# Designing a minibinder against a T9SS type A sorting domain-containing protein

The target is a T9SS type A sorting domain-containing protein from the FCB group.

Target sequence: MYELSQNYPNPFNPTTTLSYAIPRSGDVTLIIYNILGEEIISLVNEFKSAGRYEITWDASAQSSGIYFYRLKSGDFEETKKMVLLK

Starting minibinder: DEEEREREEDDPLTTEALSRYSSRTLRRKLAKVRRRLRRLEEKEARGESSRSLRLWIEMTRWVIAAIERVLRDHARQGREPDDEDEDEDEEQQ

Computed backbone of the complex, before any changes:
Amino acid sequence: MYELSQNYPNPFNPTTTLSYAIPRSGDVTLIIYNILGEEIISLVNEFKSAGRYEITWDASAQSSGIYFYRLKSGDFEETKKMVLLK
Amino acid sequence: DEEEREREEDDPLTTEALSRYSSRTLRRKLAKVRRRLRRLEEKEARGESSRSLRLWIEMTRWVIAAIERVLRDHARQGREPDDEDEDEDEEQQ
Repeated sequence: MYELSQNYPNPFNPTTTLSYAIPRSGDVTLIIYNILGEEIISLVNEFKSAGRYEITWDASAQSSGIYFYRLKSGDFEETKKMVLLK
Repeated sequence: DEEEREREEDDPLTTEALSRYSSRTLRRKLAKVRRRLRRLEEKEARGESSRSLRLWIEMTRWVIAAIERVLRDHARQGREPDDEDEDEDEEQQ
């Protein structure tokens, strides 16, 4: 089952963990966007085996505010919101 | 009519972050965000349907409204529309 979990902690400062699962091997992208929808960073952009994954984002260089993260793999796509409180 | 995004719980961090930009920068960003909304709405019109697409459309509309509000506040505060673009992020103590 594809899954994109809510980041933890949320709100965060300045580090948070993003968790996801893919049931099939394939290309995976996980991209962070700011409130304007502008890409900040691509945390994952590679082929991955089926499994569950975690990745940490350090937003020290970013301002407090709302950010989005989007997972894409195969036909699966999901976006969630997170809050940076510095 | 959609009560101007009251579901967002009046997110003051977003308004504060946007207020740090100059009017010129905000207008430039507004143009980009409006183009993004058109592209997203075209995808929806072509029959794409997903929770992610709906989320992006809603959030993009909310951002447009937020930028427009901040631009009105800048004008009301006497922020000069043709001031230098470098004078951004003027923070009050």

All structures and binding effects described here are predicted by computation, not measured.

## A17→S and V33→F

The starting design serves as the template. Its A17, in helix 1, grazes target S64, while V33, in helix 2, rests against target L36.

Together the changes are predicted to be damaging, and the template stays. The variant has no reliable bound structure. Phenylalanine may be too bulky beside target L36, but the serine could also be responsible.

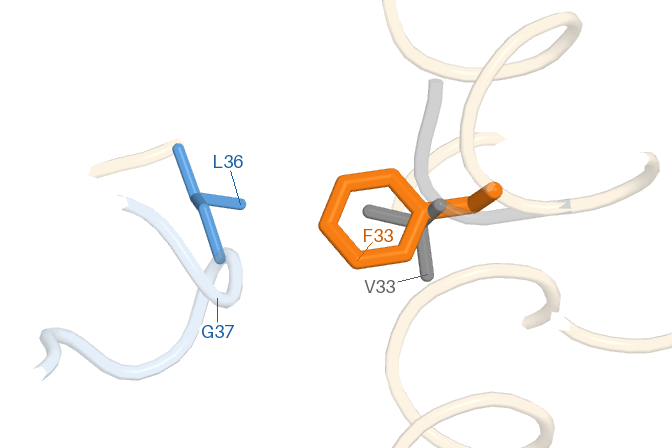
V33→F beside target L36 and G37, with the old side chain gray, the new one orange and target residues blue. In every panel, a dashed line is a polar contact in that particular model; some don't hold up in repeat predictions, and the text doesn't count them.

## R20→A, E88→S and E91→D

Binder R20, in helix 1, just reaches target S63. The loop residues E88 and E91 make no lasting contact with the target.

This combination is predicted to be damaging and is dropped. Its placement on the target is uncertain, and the sparse original contacts do little to explain why.

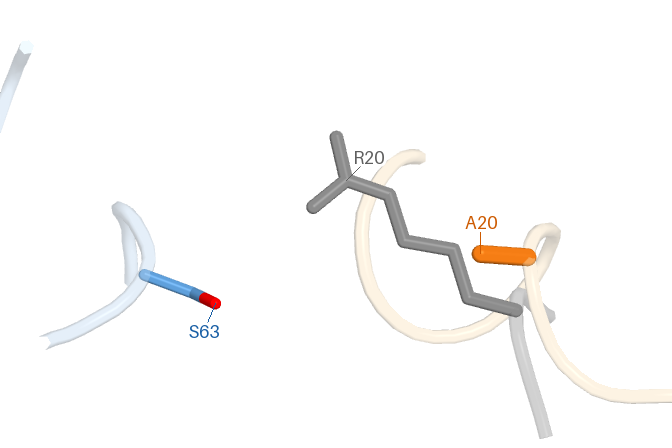
R20→A near target S63.

## R36→K

In helix 2, binder R36 lies against target G37 and hydrogen-bonds to its backbone.

Although it preserves the charge, lysine is predicted to be damaging, so arginine stays. No dependable binding mode emerges. Positive charge alone seems insufficient: arginine's longer reach and flat guanidinium group probably suit this exposed backbone better.

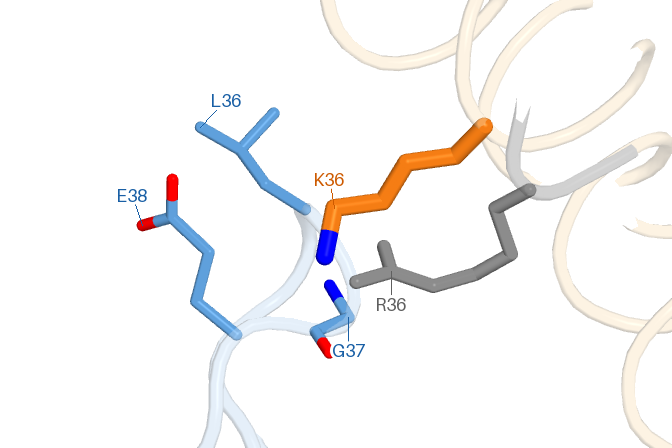
R36→K alongside target L36, G37 and E38.

## I67→F

Binder I67 sits in helix 3, in marginal contact with target L36.

The change is predicted to be damaging and is not kept. The variant cannot be placed with confidence. A rigid ring may fit poorly here, either against the target or among the binder's own helices.

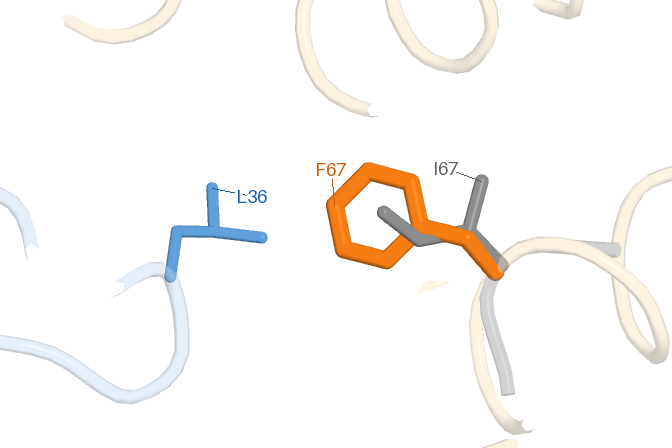
I67→F near target L36, with the variant superimposed on the template's pose.

## R51→Y and S52→A

Both positions belong to helix 3. Binder R51 brushes target E78, while S52 packs against that residue and hydrogen-bonds to target E77 and T79.

The pair is predicted to be damaging, leaving the template unchanged. The modelled complex is unreliable. Alanine has no hydroxyl for hydrogen bonding to the target strand, a plausible cost, though the tyrosine's effect cannot be separated from it.

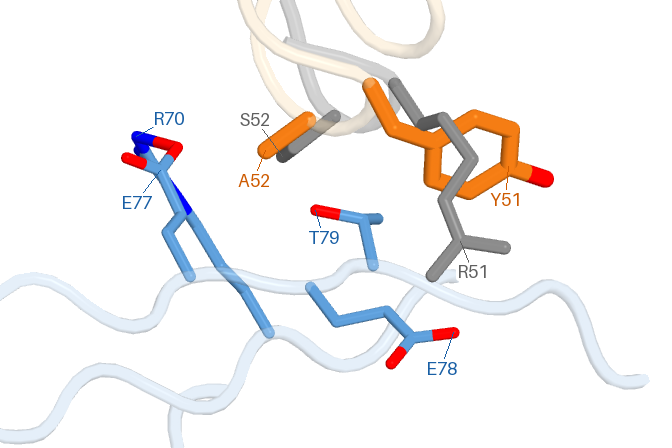
S52→A and R51→Y near target R70, E77, E78 and T79, with the variant overlaid on the template's pose.

## S52→D

Here binder S52, the hydrogen-bonding partner of target E77 and T79, changes alone.

Aspartate is predicted to be strongly advantageous, and this variant becomes the template. D52 forms a salt bridge with target R70, hydrogen-bonds to both the backbone and side chain of T79, and packs against E77 and E78. Nearby, binder W56 gains contact with target R70 and loses it with F68. The short carboxylate appears to pair a charge and accept hydrogen bonds at once, outweighing any repulsion from target E77.

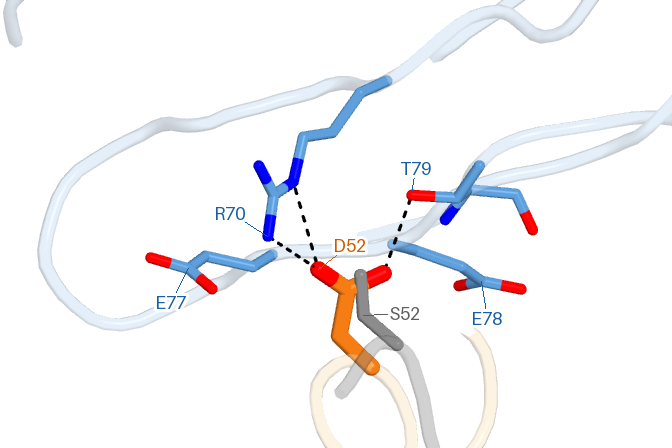
S52→D among target R70, E77, E78 and T79.

## R7→K, L13→F and R36→G

In helix 1, binder R7 has no steady partner and L13 packs against target L85. Binder R36 now hydrogen-bonds to the backbone of target L36 and G37.

These changes are predicted to be severely damaging, and none is retained. No credible complex results. Glycine removes the arginine's hydrogen bonds and tends to destabilize helices, which makes it a likely contributor, but the other changes may share the blame.

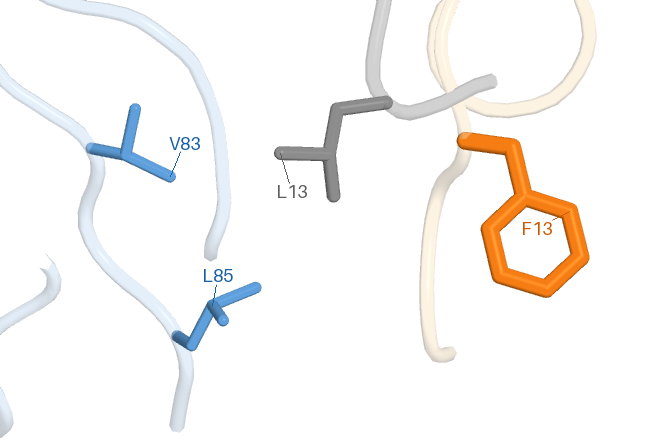
L13→F near target V83 and L85, with the variant placed on the template's pose.

## E6→V and D52→N

Binder E6, in helix 1, makes no persistent target contact. D52 engages target R70 and the strand from E77 to T79.

The prediction is that this pair is severely damaging, so the template stands. The binding mode becomes uncertain. Asparagine resembles aspartate in shape but cannot form the salt bridge to target R70. That points to the charge as important, although E6→V prevents a clean test.

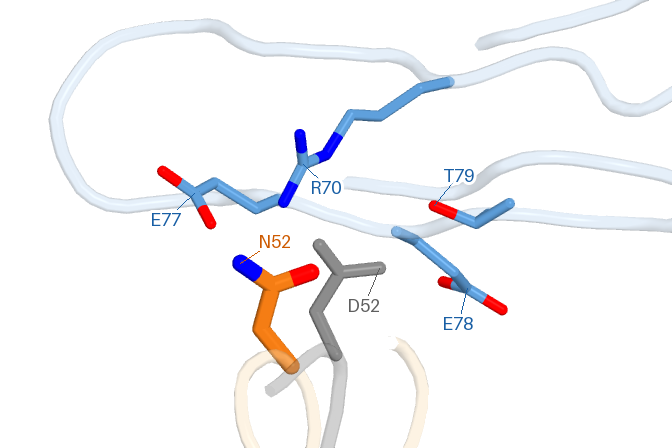
D52→N among target R70, E77, E78 and T79, with the variant superimposed on the template's pose.

## V33→W

In the current template, binder V33 only skims target L36.

Tryptophan is predicted to be highly damaging and is discarded. The variant lacks a trustworthy bound structure. As with phenylalanine, the ring may need more room than exists; a light contact does not imply a cavity waiting to be filled.

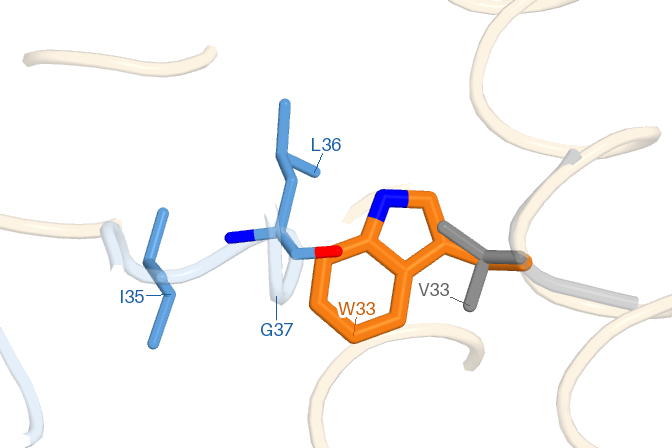
V33→W near target I35, L36 and G37, with the variant overlaid on the template's pose.

## L13→I, R36→A and V63→I

Binder L13 contacts target L85, and R36 bonds to the target backbone at L36 and G37. In helix 3, binder V63 lies against target I35 and L36.

Collectively these are predicted to be severely damaging, and the template is unaltered. No bound arrangement is well supported. Losing the arginine is again a suspect, though either isoleucine could also disturb close packing.

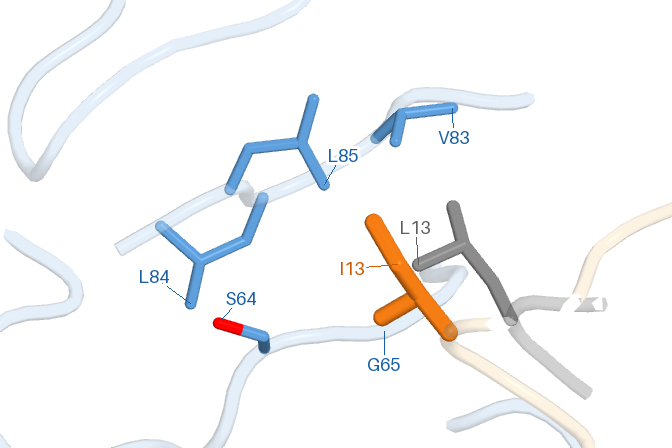
L13→I near target S64, G65, V83, L84 and L85, with the variant placed on the template's pose.

## L55→F

Binder L55, one helical turn beyond D52, packs against target T79.

On this template, phenylalanine is predicted to be damaging, and leucine stays. F55 touches target R70 as well as T79, but the binder adopts a different pose. The added contact may come at the expense of fit elsewhere.

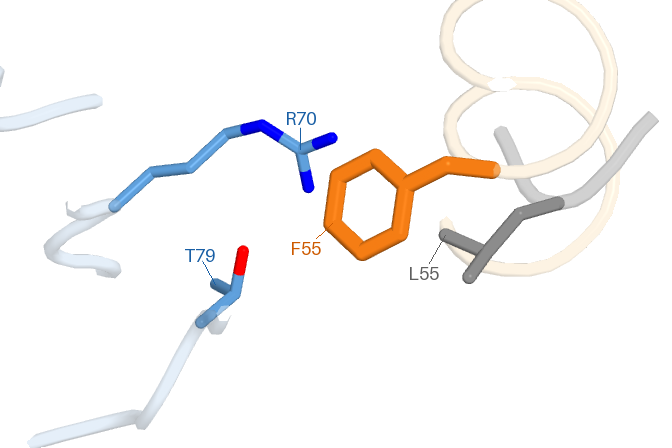
L55→F near target R70 and T79, with the template superimposed on the new pose.

## E6→N

Binder E6 lies near the start of helix 1, without a regular partner on the target.

The change is predicted to be tolerated, with essentially no effect, and is not carried forward. N6 likewise makes no steady contact. A salt bridge between binder D10 and target K81 disappears, suggesting that this pairing contributes little in this template.

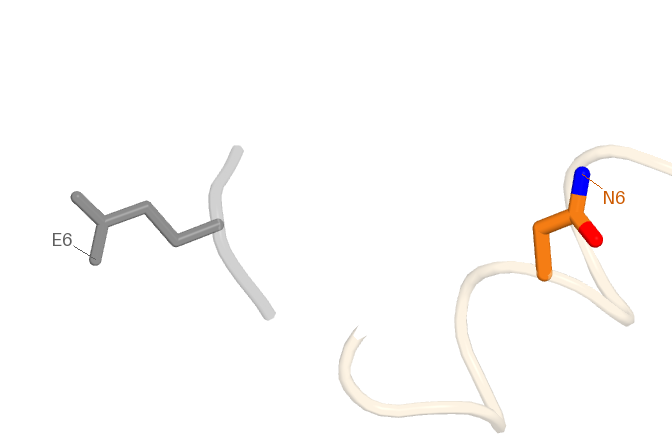
E6→N, with the template overlaid on the new pose and no target residue close enough to be drawn.

## A17→Q and R51→P

Neither binder A17, in helix 1, nor R51, early in helix 3, holds a steady target contact in the template.

The pair is predicted to be advantageous, and both changes enter the template. Q17 packs against target I35 and G65 and hydrogen-bonds to the backbone of I66. P51 makes no lasting contact, and the salt bridge from binder D10 to target K81 is lost. Glutamine plausibly spans a gap that alanine cannot, but proline might also help by stiffening the beginning of its helix.

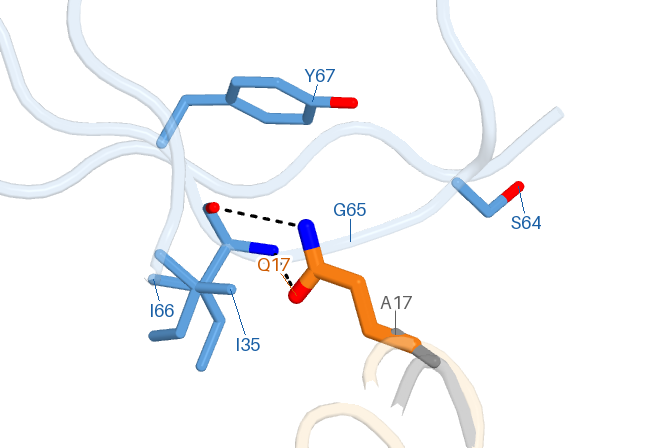
A17→Q among target I35, S64, G65, I66 and Y67.

## D11→E, L13→W and Y21→F

Binder D11, in helix 1, grazes target I66, and L13 now lies against target S64, G65 and L85. The binder's loop residue Y21 rests on target L36.

This set is predicted to be severely damaging and is set aside. Its position on the target is unresolved. Tryptophan could crowd the surface that leucine fits, though the longer acid and the missing tyrosine hydroxyl may matter too.

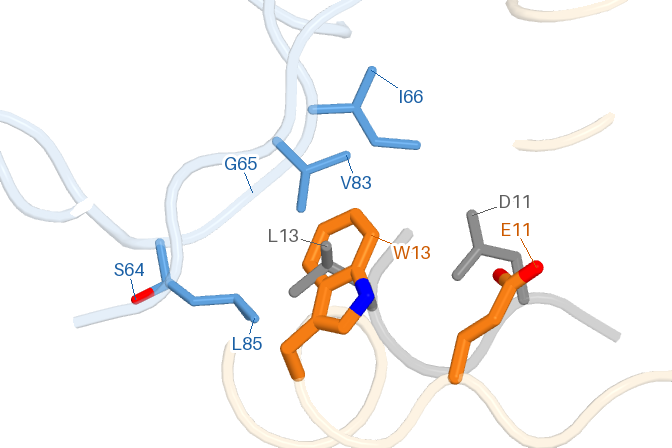
L13→W and D11→E near target S64, G65, I66, V83 and L85.

## V33→N

Binder V33 still makes only slight contact with target L36.

Asparagine is predicted to be highly damaging, so valine remains. N33 keeps the faint contact, but binder V63 no longer packs against target I35. Since both large rings and a small amide fare poorly, position 33 probably needs a compact nonpolar side chain, perhaps to support the packing of the binder's helices.

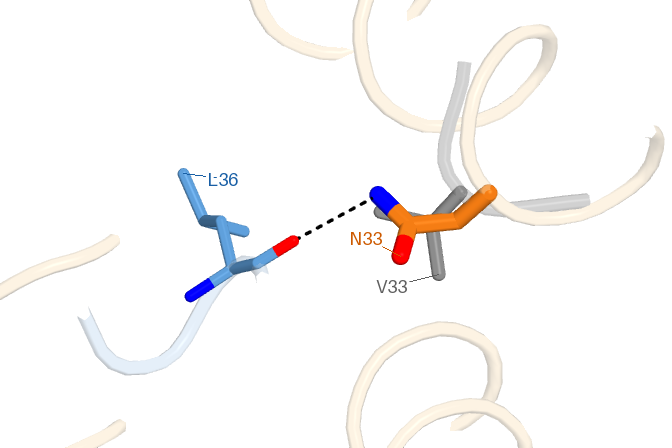
V33→N beside target L36.

## Y21→L and K29→H

Binder Y21 and K29 both pack against target L36. From helix 2, K29 also forms a salt bridge with target E38.

The two changes are predicted to be severely damaging, and neither is adopted. No convincing complex is found. Histidine is shorter than lysine and mostly uncharged, so it would probably forfeit the salt bridge, while leucine may cover target L36 less well than tyrosine.

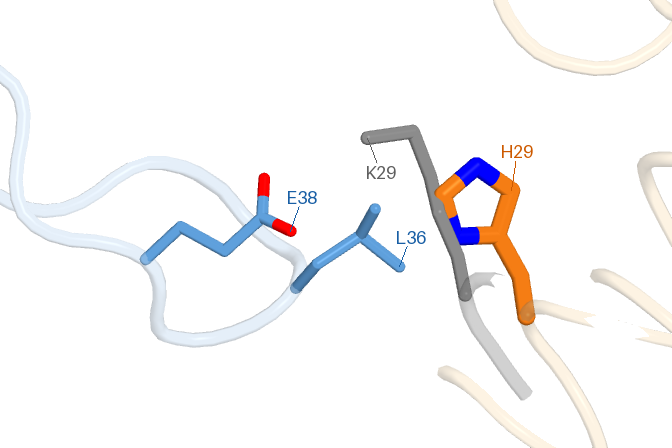
K29→H near target L36 and E38.

## L18→E and R20→Y

In helix 1, binder L18 lightly touches target I35 and L36, and R20 lies against target S63.

This variant's changes are predicted to be highly damaging, and the template holds. The docking is uncertain. Glutamate would bring a charge beside a hydrophobic patch, which is generally costly, and tyrosine may be a poor substitute for the flexible arginine.

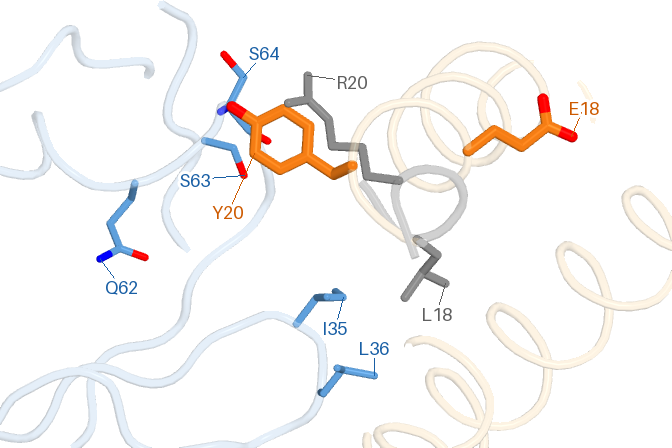
R20→Y and L18→E near target I35, L36, Q62, S63 and S64, with the variant placed on the template's pose.

## T14→A, L55→F and E86→D

Binder T14, in helix 1, brushes target I35 and I66. L55 packs against target T79, and the loop residue E86 has no steady partner.

The combination is predicted to be advantageous and becomes the template. F55 packs against target F68 and T79, while A14 keeps its light contacts and D86 remains unengaged. Binder E6 gains a salt bridge to target K81, and D10 packs against target I66 and K81. Binder L13 loses target S64 and G65, and binder I67 loses target L36.

L55→F alone was predicted to be damaging on an earlier template, so context appears to matter. Q17, P51 or the accompanying changes may let the ring settle against target F68, but no single change can take the credit.

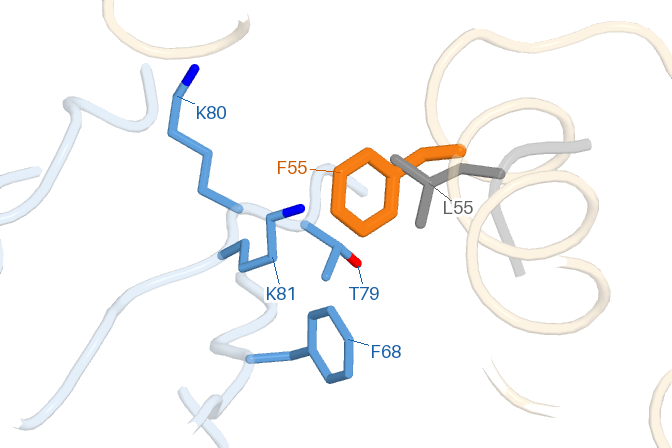
L55→F near target F68, T79, K80 and K81.

## L13→T and L18→I

Binder L13 now packs against target I66, and L18 against target I35.

The pair is predicted to be severely damaging and is not kept. T13 still contacts target I66, and I18 reaches both I35 and L36. Binder Q17 gains packing on target I66, and binder V63 and I67 on target L36. However, binder E6 and D10 lose their salt bridge and packing, respectively, with target K81, and W56 leaves target F68. Both new residues are β-branched and less suited to helices than leucine, so they may shift helix 1 unfavorably despite the added contacts.

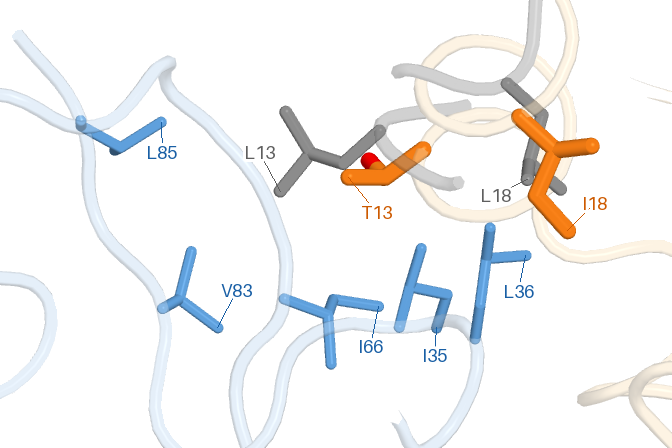
L13→T and L18→I near target I35, L36, I66, V83 and L85.

## The resulting design

The best design carries T14→A, A17→Q, R51→P, S52→D, L55→F and E86→D. It has a confidently modelled interface and is predicted to bind far better than the starting design.

Final sequence: DEEEREREEDDPLATEQLSRYSSRTLRRKLAKVRRRLRRLEEKEARGESSPDLRFWIEMTRWVIAAIERVLRDHARQGREPDDEDDDEDEEQQ

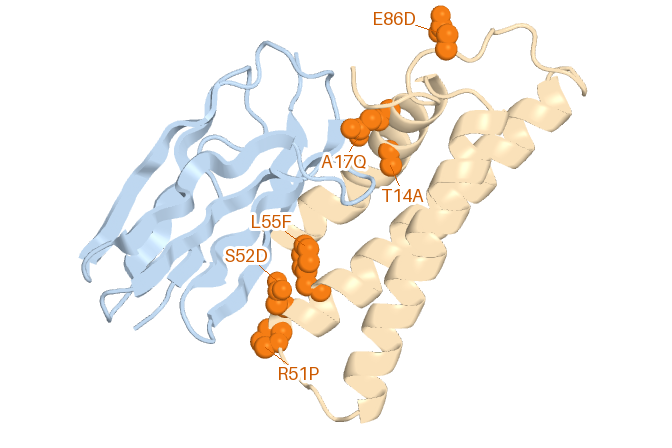
The final complex, with the target pale blue, the binder pale orange and side chains that differ from the start shown as orange spheres.

## What this target wants from a binder

The predictions most clearly favor aspartate at binder position 52, where it pairs with target R70 and hydrogen-bonds to T79. Beside it, binder F55, W56 and M59 cover target F68, with W56 also reaching target Y33, G37, R70 and T79. Phenylalanine at 55 is favored only in context.

Target I35, L36 and I66 offer a hydrophobic surface, met by binder L13, L18, Y21, W62 and V63. Around it, the predictions favor long polar side chains: binder Q17 and R36 bond to the target backbone, K29 pairs with target E38, and R20 bonds to target S63. Binder E6 and D10 pair with target K81, though these links appeared dispensable in an earlier template.

The predictions disfavor aromatic or amide replacements for binder V33, phenylalanine at 67 and even lysine in place of R36. Variants that replace L13, put a charge at 18, or remove the charge at 29 or 52 also fare poorly, although each carries other changes that leave the cause uncertain.